Client: The target is the chemotaxis protein CheW from Thermodesulfobacteriota: MSSADIMAMHQYLTFTLGDELFALDIGWVKEILDNTNITRIPRMPDFIRGVINVREKAIPVIDLRLKFGMSGTVFTTNTCIIIAEVRTEGDFILIGLLADSVQEVLELEQDRIDPPPRMGSAVDTRFLIGLGKLNERFVLILDIGRVFSNEELSTARNAGGMATENMETVVSASACP

The starting minibinder is: MPRRRRRIPRRIRRILQQLLRQVERFMRVALRNNPDSAELIESPYNIIRQMVDNGERYPISVFRGFQKFLKSQLKEAQ

The predicted pose of the binder on its target:
Amino acid sequence: MSSADIMAMHQYLTFTLGDELFALDIGWVKEILDNTNITRIPRMPDFIRGVINVREKAIPVIDLRLKFGMSGTVFTTNTCIIIAEVRTEGDFILIGLLADSVQEVLELEQDRIDPPPRMGSAVDTRFLIGLGKLNERFVLILDIGRVFSNEELSTARNAGGMATENMETVVSASACP
Amino acid sequence: MPRRRRRIPRRIRRILQQLLRQVERFMRVALRNNPDSAELIESPYNIIRQMVDNGERYPISVFRGFQKFLKSQLKEAQ
Repeated sequence: MSSADIMAMHQYLTFTLGDELFALDIGWVKEILDNTNITRIPRMPDFIRGVINVREKAIPVIDLRLKFGMSGTVFTTNTCIIIAEVRTEGDFILIGLLADSVQEVLELEQDRIDPPPRMGSAVDTRFLIGLGKLNERFVLILDIGRVFSNEELSTARNAGGMATENMETVVSASACP
Repeated sequence: MPRRRRRIPRRIRRILQQLLRQVERFMRVALRNNPDSAELIESPYNIIRQMVDNGERYPISVFRGFQKFLKSQLKEAQ
């Protein structure tokens, strides 16, 4: 492997939603958590399943299956939450992305990535960077920055903020005996 | 002192092991191109390897940060 090969290589975390294989540029990924308790937040869009507590921060959890028009995530021992950093209005927000399973880290060169299909995609092609080619299989490469509108990211940020205020209120009342 | 710890799920452990192998490939190229930085490169690598070998949870962002550092060593070796 040469220096030029390393500089040109792109790395993707692959995961499944239903029968479909997706990929996310690993540069967006902070951490992968196994299934954990998600606290629901009232009056949120269905694809915001709630929040999780990670090191005393409430991180909103997004159900990508619901966002893409699939049936909602059914939790199993394979279910994972991918913690990603997503840009919103010149800042970053941490969001958790539900995945039915994580699979592997895939290394693809740019010439192995085809443009998004014009029609027939399992998801809105605006959400895709392209199609990665693997031997006898394709992977849908998401552009996580395009999946959510600024309003949706603001709503997710508000969900995290609301949960943090609730946790701080409850913890303060309980911790001061 | 070793304790029975809850192991991270096999699929997550496999992801971390793959990232470690990718770091090792980057590290070999970086050392070939900048051998005078061996201690700066190998010391953090040894810590990460030990955590992964022990099956401990470890943030992916640490692997990404180290890979970014290794890539910077390739540029300076120019």

Consultant: All structures and binding effects here are model predictions, so experiments might show something different.

Client: Would P9A be preferred over the starting design for engaging CheW?

Consultant: No, neither is predicted to bind better. The binder's loop residue P9 rests against CheW's D34, which alanine hardly reaches. Binder R6 also loses its salt bridge to D34, but I8 moves against that residue, so neighbors may compensate. The starting design remains our template, the best so far.

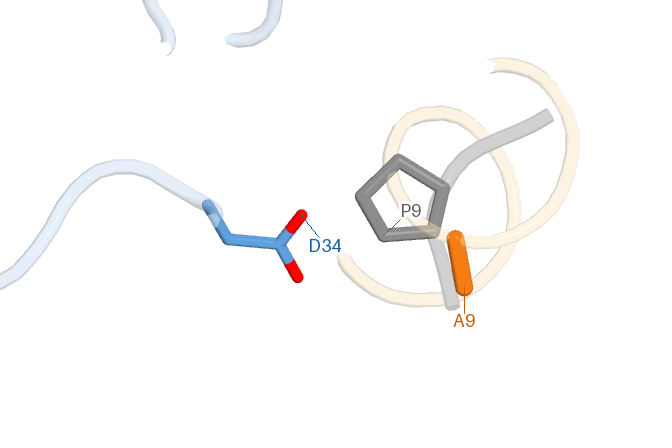
P9A near CheW's D34, with the old side chain gray, the new one orange and target residues blue. Dashes in these pictures mark polar contacts in a single prediction; the text counts only contacts that most of the models share.

Client: Is Q22K an upgrade?

Consultant: No, more of a predicted sidegrade. In binder helix 2, Q22 hydrogen-bonds to CheW's Q11 and E107. Lysine gives up Q11, forms a salt bridge with E107 and still touches V105, apparently an even trade.

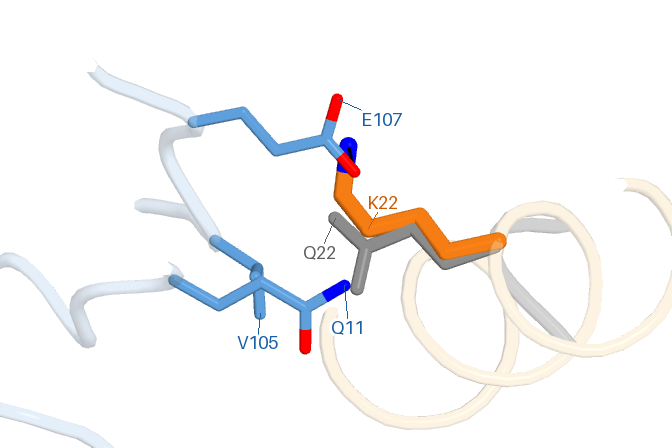
Q22K with CheW's Q11, V105 and E107.

Client: Is it true that I60M+L74K would leave binding unaffected?

Consultant: No, predicted binding drops sharply. Both sit in binder helix 4, where I60 nestles against CheW's I26, V29 and I32, and L74 against S3 and I6. The mutant has no reliable placement on the target. A more flexible side chain at 60 or a charge beside I6 could be responsible, but I can't separate them.

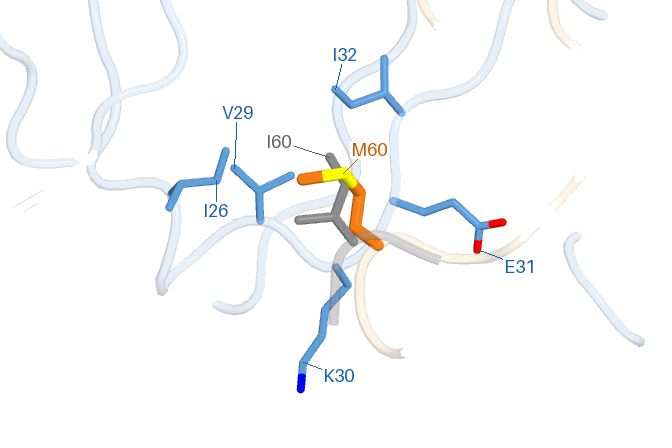
I60M with CheW's I26, V29, K30, E31 and I32.

Client: Does I60L alone give better affinity than the template has?

Consultant: No, poorer predicted affinity. Leucine keeps the backbone hydrogen bond to CheW's K30 but trades contact with I26 for E31. Binder R64 also loses hydrogen bonds to the target's I26 and V29 backbone. Isoleucine's branching near the main chain probably fits this hydrophobic patch better.

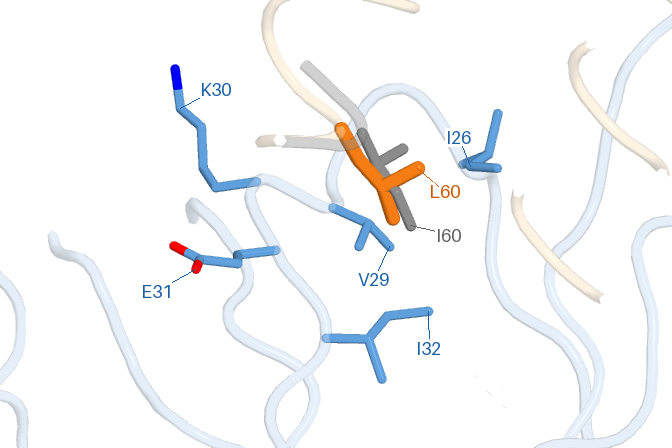
I60L with CheW's I26, V29, K30, E31 and I32.

Client: Would Q22I be preferred over the template?

Consultant: Yes, it is predicted to bind better and becomes the template. Isoleucine lies against CheW's Q11 and E107 without glutamine's hydrogen bonds, perhaps covering their carbon portions at less cost in shed water. The same R64 hydrogen bonds vanish as with I60L, so their loss alone is unlikely to explain that mutant's decline.

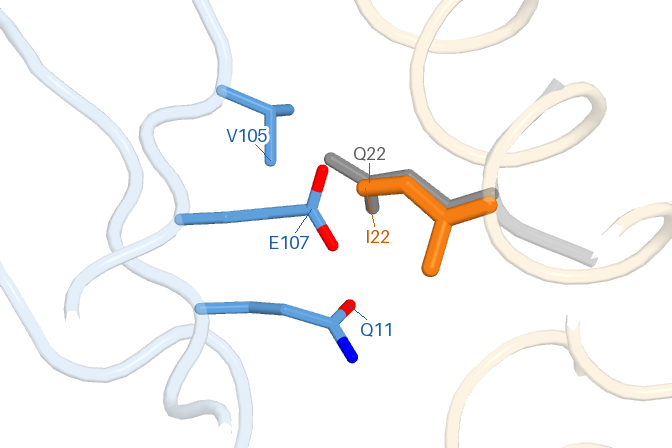
Q22I with CheW's Q11, V105 and E107.

Client: Is Y58T an upgrade?

Consultant: Yes, a predicted upgrade, and it joins Q22I in the template. Neither tyrosine nor threonine at this binder loop position touches CheW consistently, so contacts don't explain the gain. An effect on the loop leading into helix 4 is one possibility.

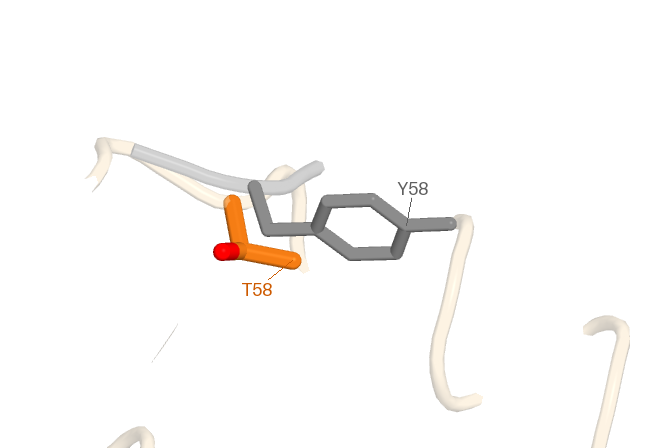
Y58T, with no target residue close enough to show.

Client: Would I22L+K75P leave binding unaffected?

Consultant: No, it is expected to drop. Leucine keeps isoleucine's contacts with CheW's Q11 and E107. In binder helix 4, proline abandons lysine's contact with target M7 and only grazes S3. Proline disrupts helices, making it the likelier culprit, though the pairing leaves that unproven.

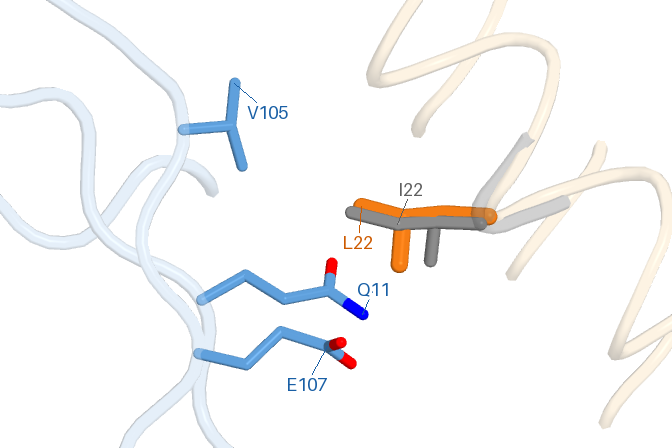
I22L with CheW's Q11, V105 and E107.

Client: Does I15Y+R25D give better affinity?

Consultant: No, far poorer predicted affinity, with no trustworthy bound arrangement. In binder helix 2, I15 sits among CheW's L13, I32, V102 and E104, while R25 forms a salt bridge with E107. Tyrosine may crowd the first site and aspartate may repel E107; either or both could matter.

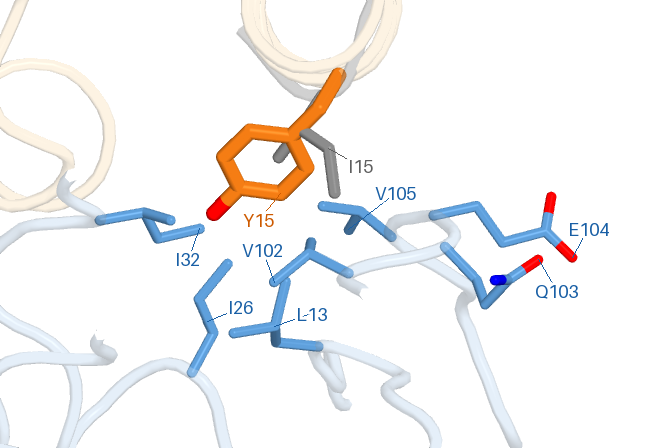
I15Y with CheW's L13, I26, I32 and V102 through V105.

Client: Would Q18S be preferred over the template?

Consultant: No, the template is predicted to bind better. From binder helix 2, Q18 lies along CheW's E104 and V105 and hydrogen-bonds to the V105 backbone. Serine retains only a touch on V105, and seems too short to bond with that strand.

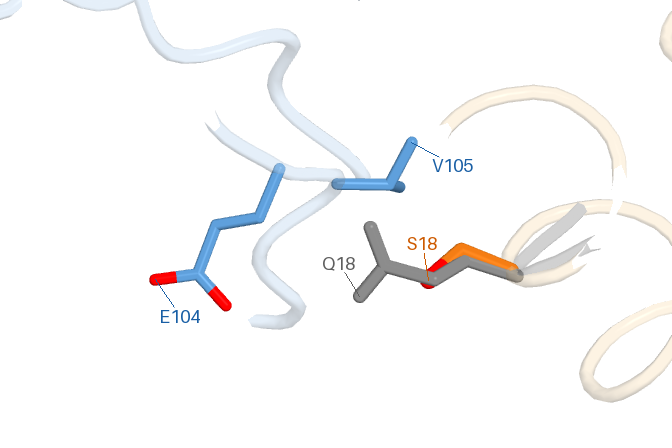
Q18S with CheW's E104 and V105.

Client: Is R57Y an upgrade?

Consultant: No, a sidegrade in the predictions. The binder's loop residue R57 hydrogen-bonds to CheW's I32 backbone and pairs with D34. Tyrosine keeps the hydrogen bond and leans on I32, which may offset the lost salt bridge.

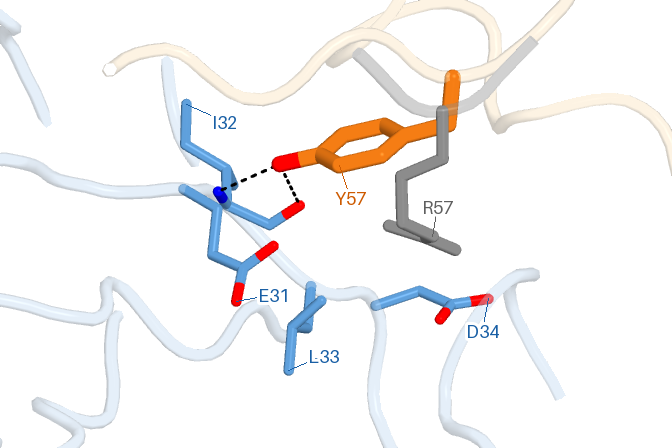
R57Y with CheW's E31, I32, L33 and D34.

Client: Is it true that R64V+Q67L would leave binding unaffected?

Consultant: No, predicted binding rises, and both changes enter the template. In binder helix 4, R64 hydrogen-bonds to CheW's G27 and V29 backbone and pairs with E85, while Q67 hydrogen-bonds to Q11. Valine instead sits against target I26 and G27, and leucine just brushes Q11 and I26. Nonpolar cover around I26 may be worth more than those polar links, but neither change can take the credit alone.

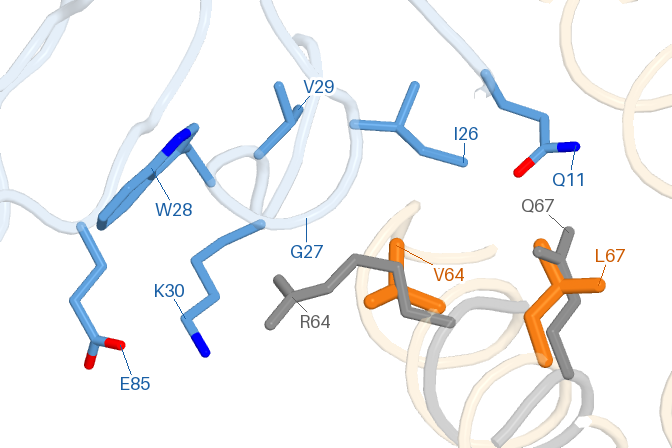
R64V+Q67L with CheW's Q11, I26 through K30, and E85.

Client: Does F26H give better affinity?

Consultant: No, about equal predicted affinity. Histidine in binder helix 2 keeps phenylalanine's contact with CheW's I6 and adds a hydrogen bond to E107. Meanwhile binder I15 loses several partners and gains V105, so the effects may cancel.

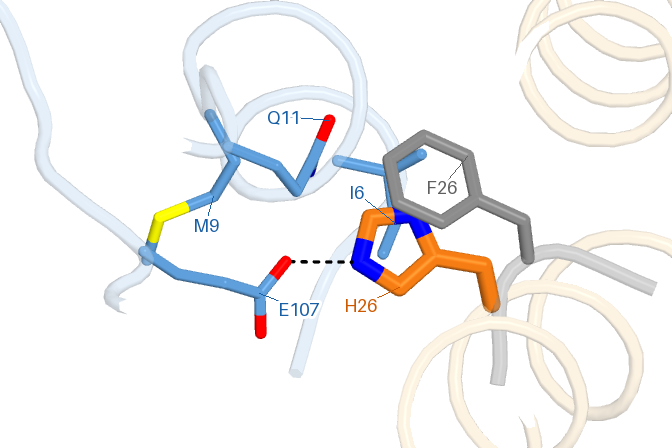
F26H with CheW's I6, M9, Q11 and E107.

Client: Would S61A be preferred over the template?

Consultant: No, neither comes out ahead in predicted binding. Both residues, in binder helix 4, touch CheW's K30 and hydrogen-bond to it backbone to backbone. That bond needs no serine hydroxyl, which probably explains the tolerance.

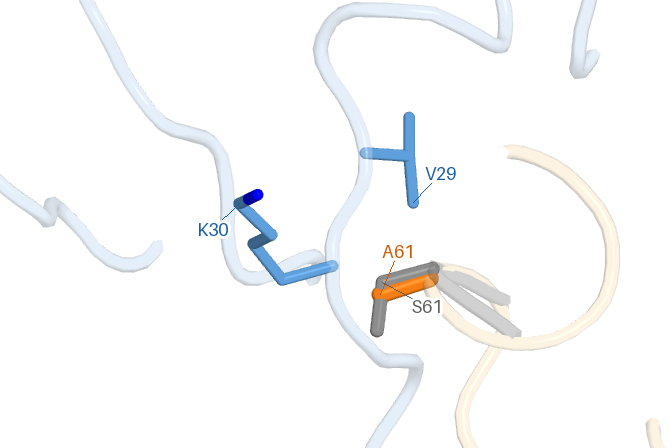
S61A with CheW's V29 and K30.

Client: Is I8A an upgrade?

Consultant: No, a computed sidegrade. This binder loop position has no lasting contact with CheW before or after, so trimming it plausibly costs little. Binder R57 loses its hydrogen bond to target I32 without evident penalty.

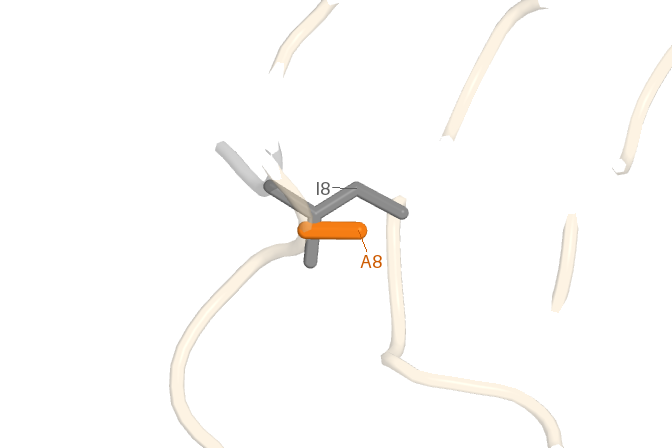
I8A, with no target residue close enough to show.

Client: Would K75R leave binding unaffected?

Consultant: Yes, essentially unaffected in the predictions. Lysine and arginine both lie against CheW's M7 from binder helix 4, and their long carbon stems probably serve equally well.

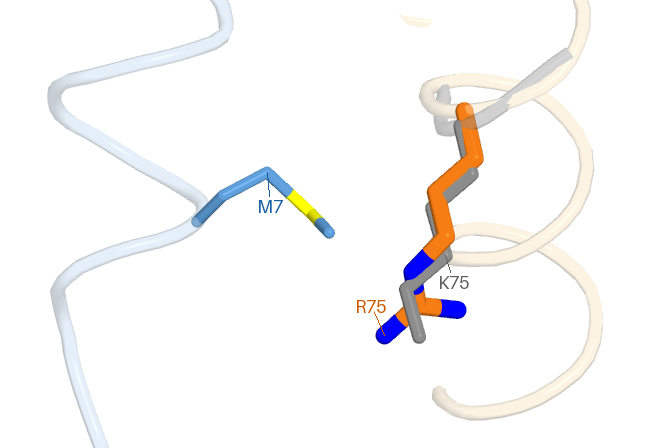
K75R with CheW's M7.

Client: Does R7P+I15V give better affinity?

Consultant: No, the expected affinity is about the same. Binder loop position 7 makes no regular target contact either way. Valine at 15 keeps CheW's L13 and E104 but loses I32, V102 and Q103. A smaller branched residue seems tolerable there, at least alongside R7P.

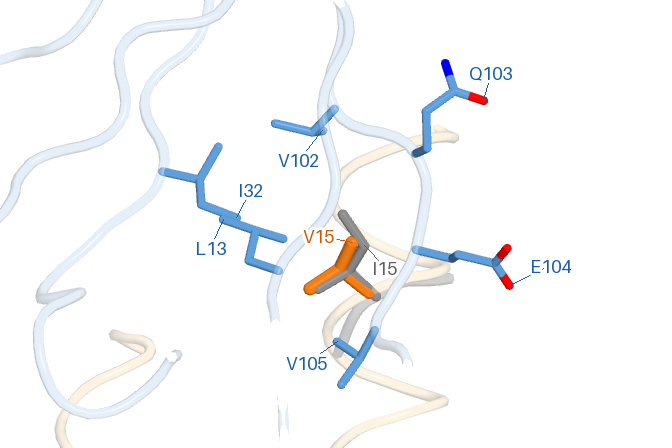
I15V with CheW's L13, I32 and V102 through V105.

Client: Would L19Y be preferred over the template?

Consultant: No, the template has better predicted binding. L19, in binder helix 2, touches CheW's V105, and tyrosine reaches I26 as well. However, binder I15 loses contact with target I32, Q18 with V105 and I60 with K30. The bulky ring may be nudging its neighbors out of place.

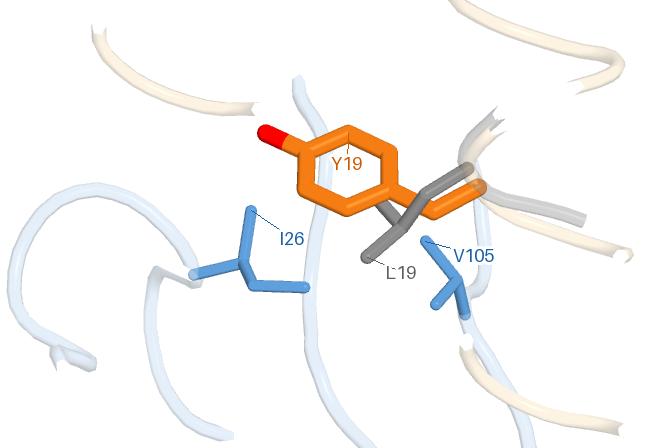
L19Y with CheW's I26 and V105.

Client: Which design is best overall?

Consultant: The template carrying Q22I+Y58T+R64V+Q67L, which has a confidently modelled interface and far better predicted binding than the start: MPRRRRRIPRRIRRILQQLLRIVERFMRVALRNNPDSAELIESPYNIIRQMVDNGERTPISVFVGFLKFLKSQLKEAQ

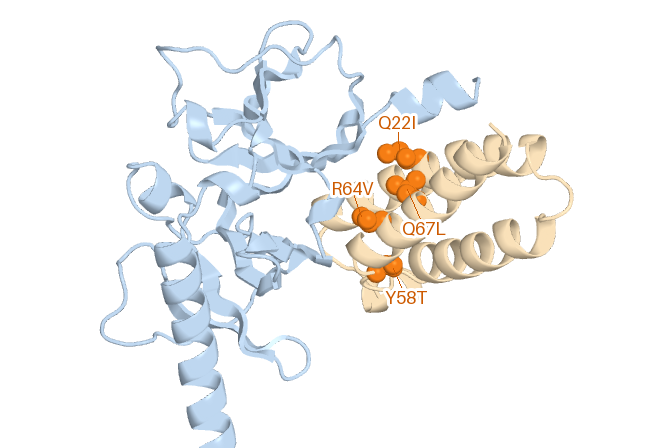
The final complex, with CheW pale blue, the binder pale orange and side chains that differ from the start as orange spheres.

Client: What does CheW want from a binder?

Consultant: The predictions favor compact hydrophobic side chains on helices 2 and 4, covering CheW's L13, I26, V29, I32 and V105. That means isoleucine at binder position 60, leucine at 19, and isoleucine or perhaps valine at 15. They also favor isoleucine at 22 against target Q11 and E107, the pairing of V64 with L67 near target I26, and threonine at 58 for reasons the contacts don't reveal.

Among polar contacts, they favor keeping binder Q18, long enough to reach CheW's V105 backbone. The backbone bonds from binder 60 and 61 to target K30 persist in the best design, as does R25's salt bridge to E107. Binder positions 8, 9, 26, 57, 61 and 75 tolerate the single changes described above.

The predictions argue against leucine at 60, serine at 18 and tyrosine at 19. They also disfavor I60M+L74K, I15Y+R25D and I22L+K75P as pairs, which suggests caution with bulk in the hydrophobic center, charge beside CheW's I6, an acid facing its E107 and proline in the binder's helix 4.